# Editing a minibinder against a PRC-barrel-like protein

The target is a PRC-barrel-like protein from Propionibacterium, possibly one domain of a larger chain. Its site spans several strands and the neighbouring loops and helices, mixing hydrophobic and charged surface.

Target sequence: MSEHGDHGGRDEGTAPGKALAGARVMDESGVLIGRALGFWQDEDTGVLTFVGVRDGVLGSRRHLIPLAAAEIGYERIDVPYSRSQVMASPAFEAGRAVLDEDEAAVCVHYGLTSPTPWLE

Starting 71-residue binder: MAKPYPAEPIPIEDLEKAKKILSEYGDVNIYYDEDNAPYLTAPGADAFYFIENGKKYLRVIDDDEVKDVEL

In silico complex, binder last:
Amino acid sequence: MSEHGDHGGRDEGTAPGKALAGARVMDESGVLIGRALGFWQDEDTGVLTFVGVRDGVLGSRRHLIPLAAAEIGYERIDVPYSRSQVMASPAFEAGRAVLDEDEAAVCVHYGLTSPTPWLE
Amino acid sequence: MAKPYPAEPIPIEDLEKAKKILSEYGDVNIYYDEDNAPYLTAPGADAFYFIENGKKYLRVIDDDEVKDVEL
């Protein structure tokens, strides 16, 4: 649980958007799903919960891939899901909060009870 | 609920230069969020703005590569 306010602490170094924007998101077999085009975070803890990849050729929609079981490395994110599973998941507008119902829909798609199951 | 991790919008004074950089991919579209922060997309490419060591950069992201272009 992170504190808000003027405590000054950092959770794991630099902001992930600067370090990981454009990182390769690789599926369970090492096949490229897409590049990271945004991140979402738990509103209370600030823990990163999803990475977005492009849905379609044009547009601002993203498939949200849970980071709970992801391995984040240098300019690369490995997830334990297939590319086809990701492309079949619900897509959402970039830059928009994911409300509880939509978050639940994504979690159901991936067989998760929450985006951060270790906190429950 | 999950909220988007904040990204810095492209500054208005740099928007024309950023559009020119992305125009090699085709017609550039401007997306504005609720705070009027502009984001740019083009066919098969997106742009991400960041500041590093006091310098402004545009990270251009397509499926084949990622390029950082100083603004």
């Amino acid at each position: 649980m992170s504190e808000h306010g003027d405590h000054g602490g950092r959770d794991e170094g630099t902001a992930p958007g600067k370090a990981l924007a454009g990182a390769r998101v690789m599926d369970e077999s090492g096949v490229l799903i897409g590049r990271a085009l945004g991140f979402w975070q738990d509103e209370d803890t600030g823990v990163l919960t999803f990475v977005g990849v492009r849905d379609g050729v044009l547009g601002s929609r993203r498939h949200l891939i849970p980071l709970a079981a992801a391995e984040i490395g240098y300019e690369r994110i490995d997830v334990p899901y297939s590319r086809s599973q990701v492309m079949a998941s619900p897509a959402f507008e970039a830059g928009r909060a994911v409300l509880d119902e939509d978050e639940a829909a994504v979690c159901v798609h991936y067989g998760l009870t929450s985006p951060t199951p270790w906190l429950e | 609920m999950a909220k988007p991790y904040p990204a810095e919008p492209i500054p208005i004074e740099d928007l024309e230069k950023a559009k020119k950089i992305l125009s090699e991919y085709g017609d550039v579209n401007i997306y504005y969020d609720e705070d009027n922060a502009p984001y740019l997309t083009a066919p098969g490419a997106d742009a991400f703005y960041f500041i590093e060591n006091g310098k402004k950069y545009l990270r251009v992201i397509d499926d084949d590569e990622v390029k950082d272009v100083e603004l």

Nothing here is measured in a lab: every structure and every effect comes from computational prediction. Each trial edits the current lead, initially the starting binder, and is judged against it. Residues belong to the binder unless marked as the target's.

## Trial 1: p.Tyr5Lys/p.Ala45Ile

Q: What happens with lysine in the loop after strand 1 and isoleucine in strand 4?

A: Predicted affinity falls, and the current lead stays. Tyr5 lies against target Ala15, Pro16, Phe39, Gln41 and Leu48, while Ala45 only grazes target Arg54. The variant has no reliable pose, possibly because lysine poorly replaces a ring on this largely nonpolar patch.

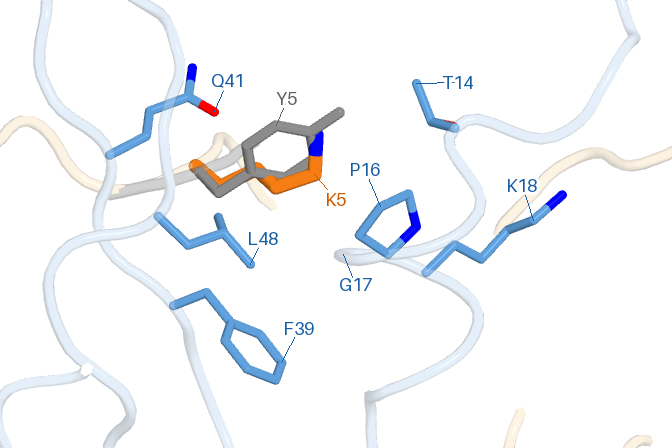
The p.Tyr5Lys edit near target Pro16, Phe39 and Leu48, with the old side chain gray, the new one orange and target residues blue. Throughout, dashed lines are the polar contacts of just the one model drawn; some don't hold up in repeat predictions, and the text doesn't count them.

## Trial 2: p.Glu65Leu/p.Val66Phe

Q: How does a more hydrophobic strand 6 fare?

A: The pair is predicted to be deleterious. Glu65 skims target Arg35, and Val66 rests on target Gly22 and Arg35. Phenylalanine may be too bulky there, but the variant's placement is too uncertain to tell.

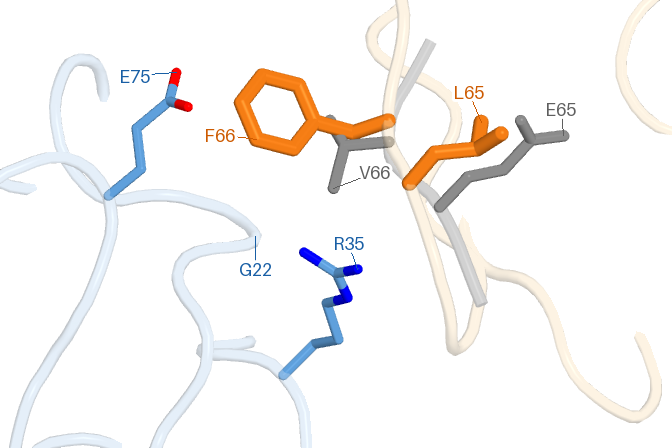
The p.Glu65Leu/p.Val66Phe edits with target Gly22, Arg35 and Glu75.

## Trial 3: p.Met1Gln/p.Asp63Arg

Q: What follows from a polar first residue and a charge reversal in a loop?

A: Predicted affinity drops, with no dependable pose. Met1 nestles against target Glu43, Ala97 and Leu99, and Asp63 lies near target Arg35. Glutamine may weaken the nonpolar contact, and the new arginine may repel the target's.

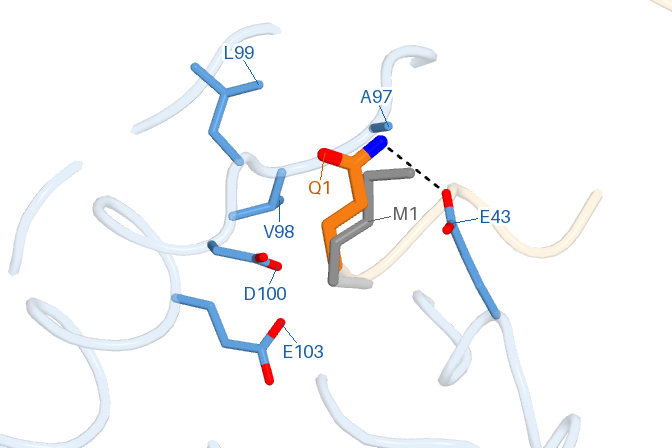
The p.Met1Gln edit with target Glu43, Ala97 and Leu99.

## Trial 4: p.Asp46Glu/p.Val66Tyr

Q: What do a longer acid in strand 4 and tyrosine in strand 6 do?

A: Together they are predicted to be deleterious. Asp46 forms salt bridges with target Arg54 and Arg62, whereas Glu46 bridges only to the latter. Tyr66 gains a hydrogen bond to target Glu75 but leaves target Arg35. Acid length may matter as well as charge.

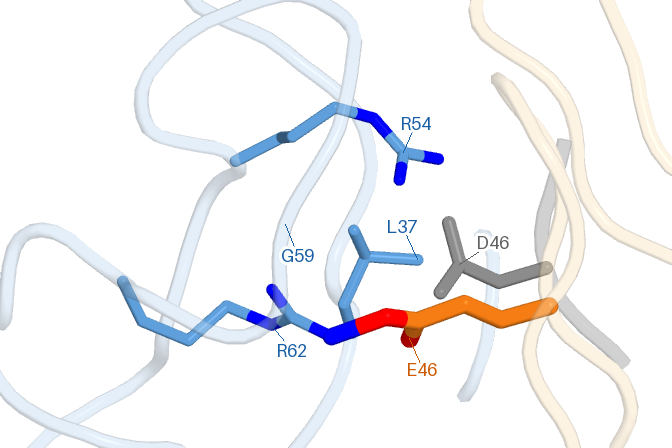
The p.Asp46Glu edit with target Leu37, Arg54 and Arg62.

## Trial 5: p.Pro4Val/p.Arg59Tyr

Q: How does the binder take valine in strand 1 and tyrosine in strand 5?

A: Predicted affinity falls sharply. Pro4 fits against target Trp40 and Gly95 to Ala97, while Arg59 hydrogen-bonds to the backbone of target Lys18 and Ala21. No trustworthy pose remains, and losing either proline's rigidity or arginine's hydrogen-bond donors could be responsible.

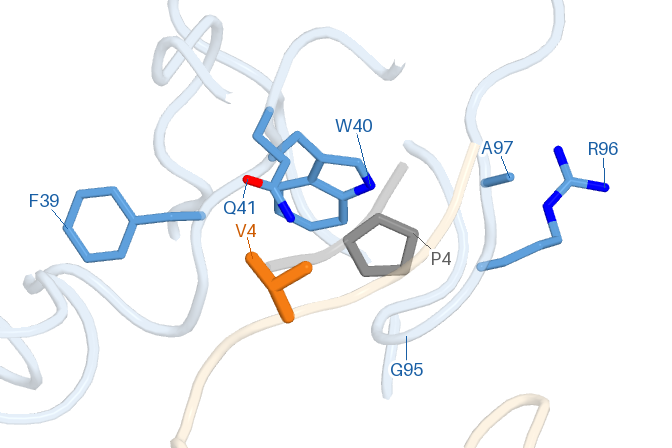
The p.Pro4Val edit, laid onto the earlier design's pose, with target Trp40 and Gly95 to Ala97.

## Trial 6: p.Arg59Ser/p.Glu65Trp

Q: What if position 59 shrinks and position 65 grows?

A: The result is predicted to be deleterious. Ser59 makes no steady contact, apparently too short for the backbone that Arg59 reaches. Trp65, like glutamate, only brushes target Arg35, and Val66 loses its contact there.

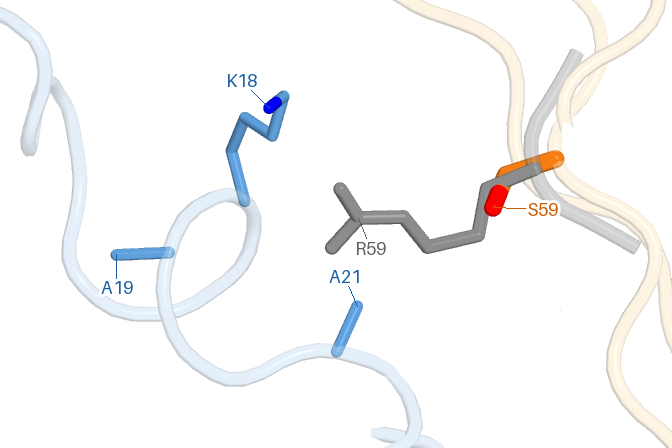
The p.Arg59Ser edit with target Lys18, Ala19 and Ala21.

## Trial 7: p.Pro4His/p.Tyr5Phe

Q: What comes of histidine and phenylalanine near the N-terminus?

A: Predicted affinity declines. His4 keeps target Trp40 but gives up proline's contacts with target Gly95 to Ala97. Phe5 retains the backbone hydrogen bond to target Phe39 yet loses target Ala15 and Pro16. The whole segment seems less well seated.

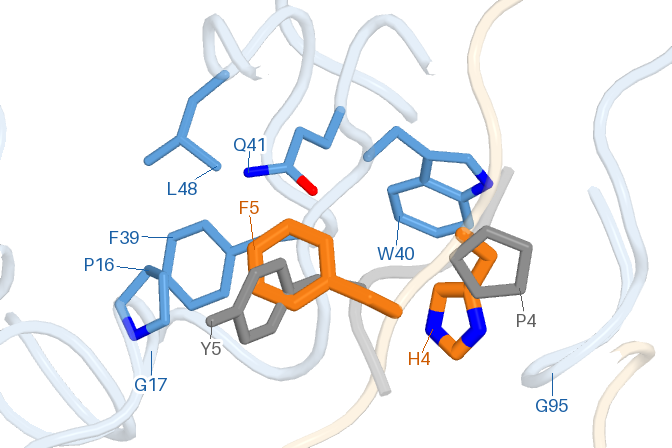
The p.Pro4His/p.Tyr5Phe edits with target Pro16, Phe39, Trp40 and Gly95.

## Trial 8: p.Asp46Asn/p.Ile61Leu

Q: What is the effect of an amide at 46 and leucine at 61?

A: They are predicted to be strongly deleterious, leaving no credible pose. Asparagine lacks the charge for Asp46's salt bridges. Leucine branches differently from Ile61, which sits in strand 5 against target Ala21, Gly22, Arg35 and Leu37. Either could account for the loss.

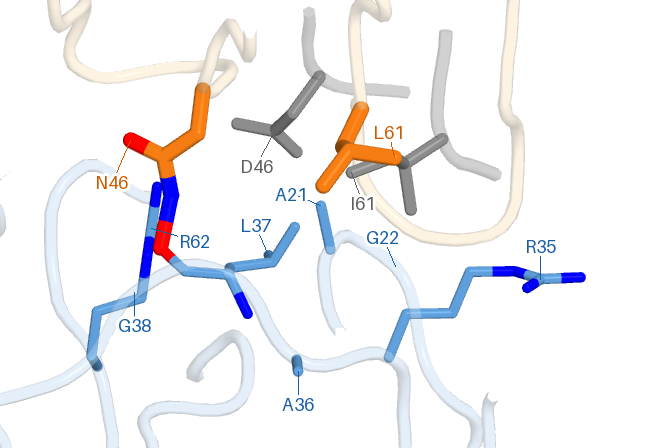
The p.Asp46Asn/p.Ile61Leu edits with target Gly22, Arg35, Leu37 and Arg62.

## Trial 9: p.Phe48Arg/p.Glu65His

Q: How do arginine in strand 4 and histidine in strand 6 fare?

A: Predicted affinity rises, and this variant becomes the current lead. Phe48 touches target Lys18 and Ala21; Arg48 instead lies against target Ala21 and Leu37 and hydrogen-bonds to the latter's backbone. That bond may help, despite the like charge of target Arg62 nearby. His65 only grazes target Arg35, but its share cannot be separated.

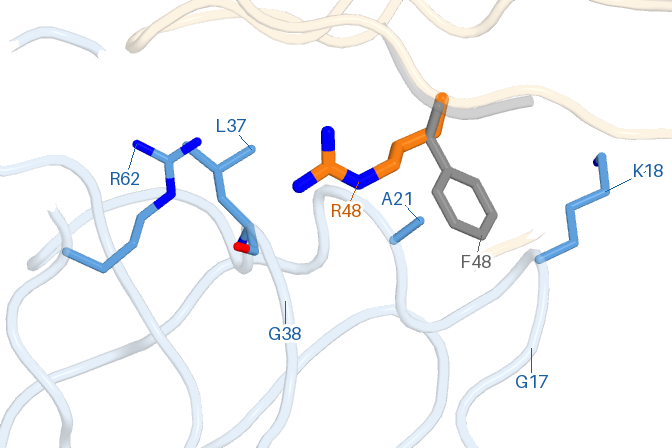
The p.Phe48Arg edit with target Lys18, Ala21, Leu37 and Arg62.

## Trial 10: p.Glu34Leu/p.Asp63Thr

Q: What happens when acids in two loops become uncharged?

A: Predicted affinity plunges. In the current lead, Glu34 hydrogen-bonds to the backbone of target Gly95 and Ala97, and Asp63 forms a salt bridge with target Arg54. Neither replacement offers a carboxylate, which may explain why no convincing pose emerges.

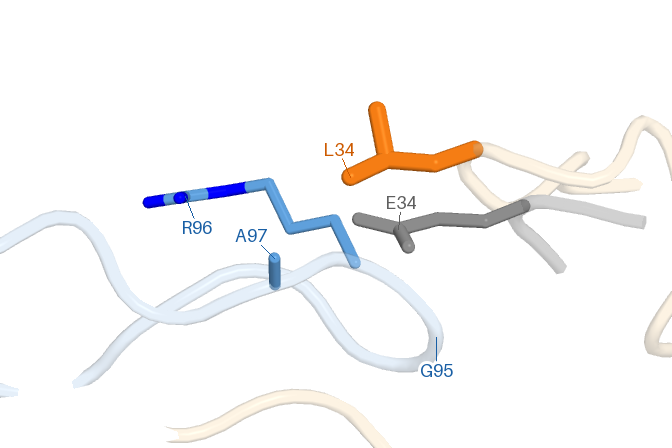
The p.Glu34Leu edit with target Gly95, Arg96 and Ala97.

## Trial 11: p.Asp33Ser/p.Asp46Ala

Q: What about smaller residues in place of aspartates in strands 2 and 4?

A: These are predicted to be highly deleterious, and the pose becomes uncertain. Asp33 rests on target Gly95. Alanine cannot reproduce Asp46's salt bridges to target Arg54 and Arg62, a plausible cause, though Ser33 may contribute.

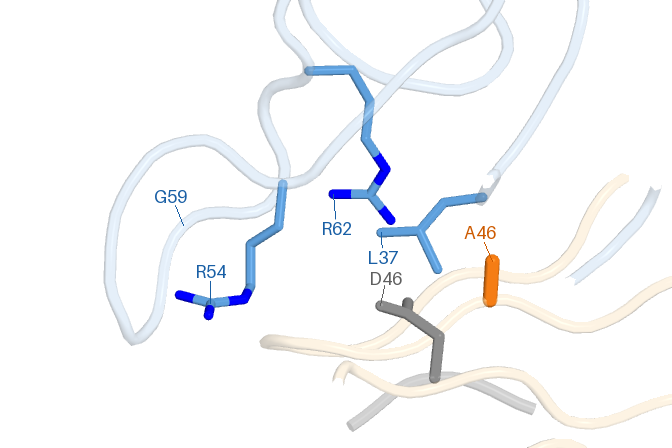
The p.Asp46Ala edit with target Leu37, Arg54 and Arg62.

## Trial 12: p.Arg48Glu/p.Asp62Ser

Q: What follows from reversing the charge at 48 and placing serine in strand 5?

A: The pair is predicted to be strongly beneficial and is carried forward in the current lead. Glu48 trades arginine's hydrogen bond for light contact with target Ala21 and Ala36 to Gly38, but removes the like charge beside target Arg62, which may help. Ser62 makes a backbone hydrogen bond to target Arg35, which Asp62 only skims in the preceding design. Ala42 and Ile51 gain backbone hydrogen bonds to target Arg54 and Lys18, while Asp63 and Glu52 lose their salt bridges to those residues. Neither edit can be credited alone.

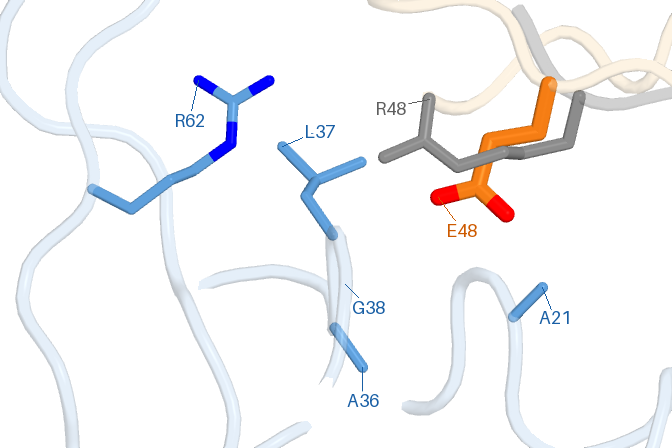
The p.Arg48Glu edit with target Ala21, Leu37 and Arg62.

## Trial 13: p.Glu52Pro/p.Arg59Glu

Q: What do proline in strand 4 and an acid at 59 do?

A: Predicted affinity falls steeply, with no reliable pose. Glu52 hardly meets target Lys18, but proline could distort its strand. Glutamate cannot donate the hydrogen bonds that Arg59 offers the target backbone.

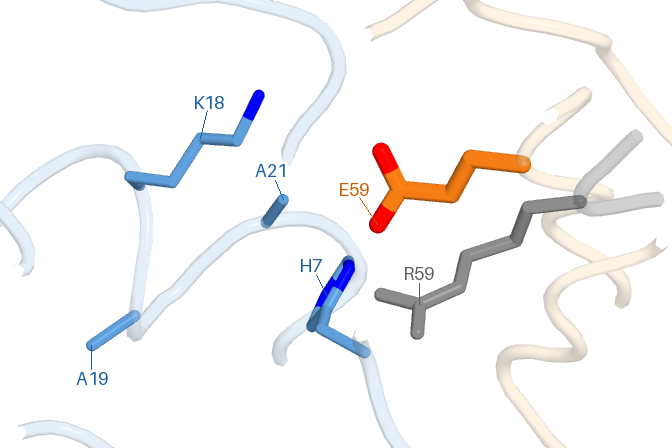
The p.Arg59Glu edit with target Lys18, Ala19 and Ala21.

## Trial 14: p.Ala2Gln/p.Thr41Arg

Q: How do longer polar side chains in strands 1 and 3 fare?

A: They are predicted to be markedly deleterious. Gln2 keeps alanine's contacts with target Trp40 and Phe50 and adds hydrogen bonds to target Asp42 and Thr49. Arg41 loses threonine's hydrogen bond to target Arg54 and approaches target Arg62, to which Tyr31 no longer bonds. Repulsion may outweigh the added contacts.

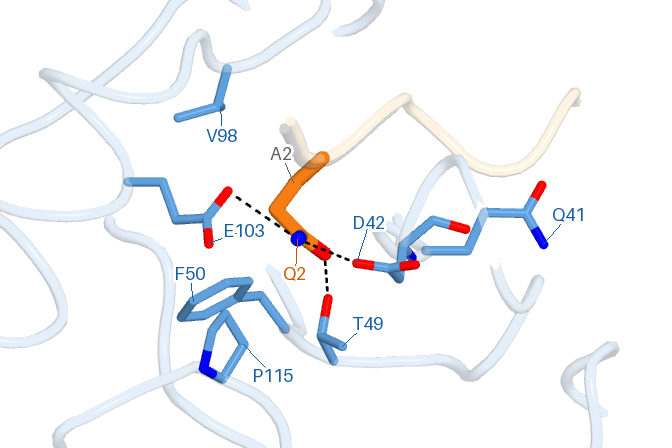
The p.Ala2Gln edit with target Asp42, Thr49, Phe50 and Glu103.

## Trial 15: p.Pro4Asp/p.Glu48Ser

Q: What if position 4 gains an acid and position 48 loses one?

A: A large fall in affinity is predicted. Asp4 hydrogen-bonds to target Trp40 but abandons target Gly95 to Ala97, and Met1 loses target Ala97, Leu99 and Asp100. Ser48 only brushes target Ala21. The N-terminus appears to loosen, though the lost charge at 48 may also matter.

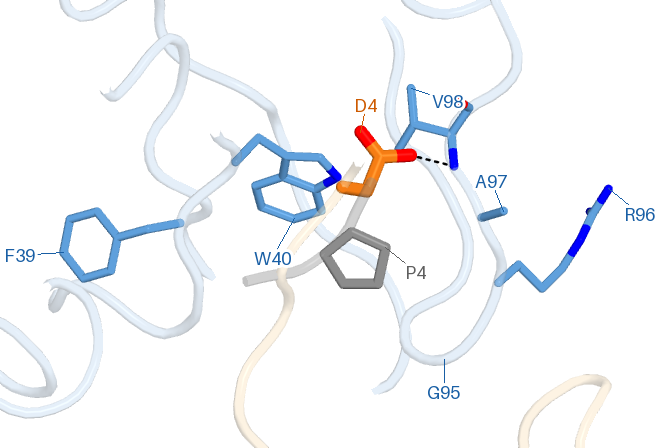
The p.Pro4Asp edit with target Trp40 and Gly95 to Ala97.

## Trial 16: p.Ile61Gly/p.Val66Thr

Q: What comes of glycine in strand 5 and threonine in strand 6?

A: The edits are predicted to be severely deleterious, and no dependable pose is found. Ile61 and Val66 jointly cover target Gly22 and Arg35. Removing one side chain and making the other polar probably undoes that packing.

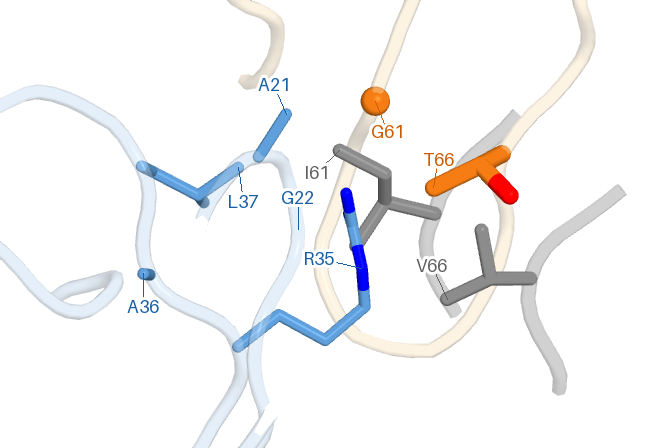
The p.Ile61Gly/p.Val66Thr edits with target Gly22, Arg35 and Leu37.

## Trial 17: p.Ala2Met/p.Glu34Asp

Q: What is the effect of methionine at 2 and a shorter acid at 34?

A: Predicted affinity goes down. Met2 keeps alanine's contacts with target Trp40 and Phe50 and adds packing against target Val98 and Glu103, though its backbone bond to the latter goes. Asp34 preserves glutamate's contacts. These small shifts do not clearly explain the result.

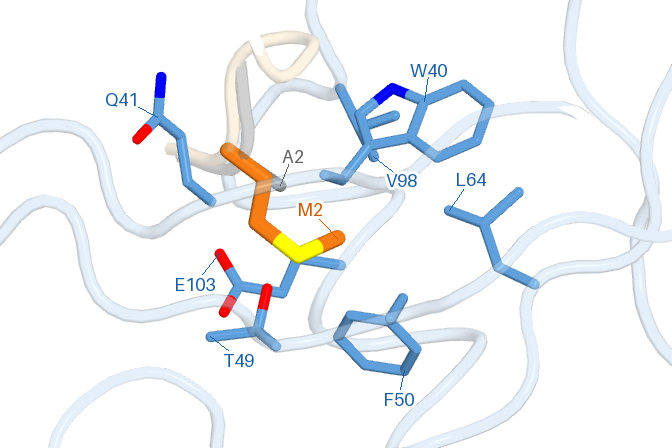
The p.Ala2Met edit with target Trp40, Phe50, Val98 and Glu103.

## Trial 18: p.Tyr5Ile/p.Glu48Tyr

Q: How does the binder take isoleucine at 5 and tyrosine at 48?

A: Predicted affinity drops substantially. Ile5 keeps target Phe39 and Leu48 but misses target Ala15 and Pro16. Tyr48 settles against target Ala21, while Tyr31, Tyr32 and Glu34 lose hydrogen bonds to the target. The interface seems to shift well beyond the edited positions.

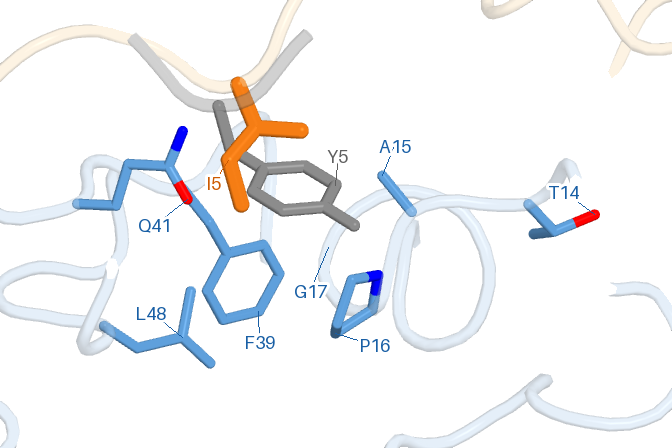
The p.Tyr5Ile edit with target Ala15, Pro16, Phe39 and Leu48.

## Trial 19: p.Met1Ile/p.Glu48Ala

Q: What happens with a branched first residue and alanine at 48?

A: The combination is predicted to be strongly deleterious. Ile1 keeps methionine's backbone bonds but loses target Ala97, and Ala48 only grazes target Ala21. Tyr31 and Ile51 lose hydrogen bonds to target Arg62 and Lys18. Glu48 may matter more than its light contacts suggest, although it is never changed alone.

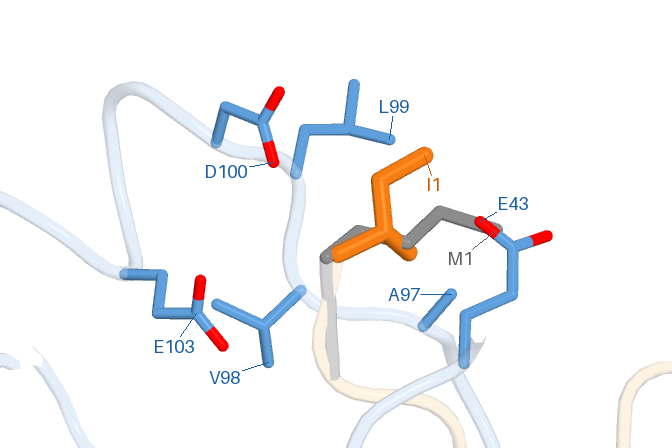
The p.Met1Ile edit with target Glu43, Ala97 and Leu99.

## What this target wants from a binder

The best design comes from trial 12 and carries p.Phe48Glu/p.Asp62Ser/p.Glu65His relative to the start. Its predicted affinity is far higher, and its interface is confidently modelled.

Final binder: MAKPYPAEPIPIEDLEKAKKILSEYGDVNIYYDEDNAPYLTAPGADAEYFIENGKKYLRVISDDHVKDVEL

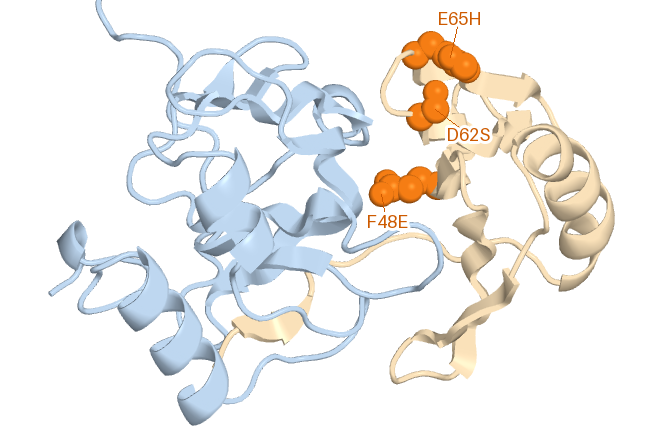
The whole final complex, with the target pale blue, the binder pale orange and side chains that differ from the start as orange spheres.

Because edits come in pairs, preferences at single positions are inferences. The predictions favor an N-terminal segment whose backbone pairs with target Phe39, Gln41, Glu43 and Val98, with unbranched hydrophobic Met1, small Ala2, rigid Pro4 and aromatic Tyr5 fitting the surface alongside.

Around target Arg54 and Arg62, they favor the short acid Asp46 and hydrogen bonds from Tyr31 and Thr41, with Glu48 nearby and Ser62 beside target Arg35. Glu34 suits the target loop from Gly95 to Ala97, Arg59 supplies long-reaching donors for the backbone of target Lys18 and Ala21, and branched nonpolar Ile61 and Val66 cover target Gly22 and Arg35. Position 65 makes little contact.

The predictions argue against neutralizing or lengthening Asp46, replacing Arg59, reshaping the N-terminal segment, putting rings at 66 or keeping positive charge near target Arg62. Extra contacts at one position are no guarantee of higher predicted affinity when others are lost across the interface.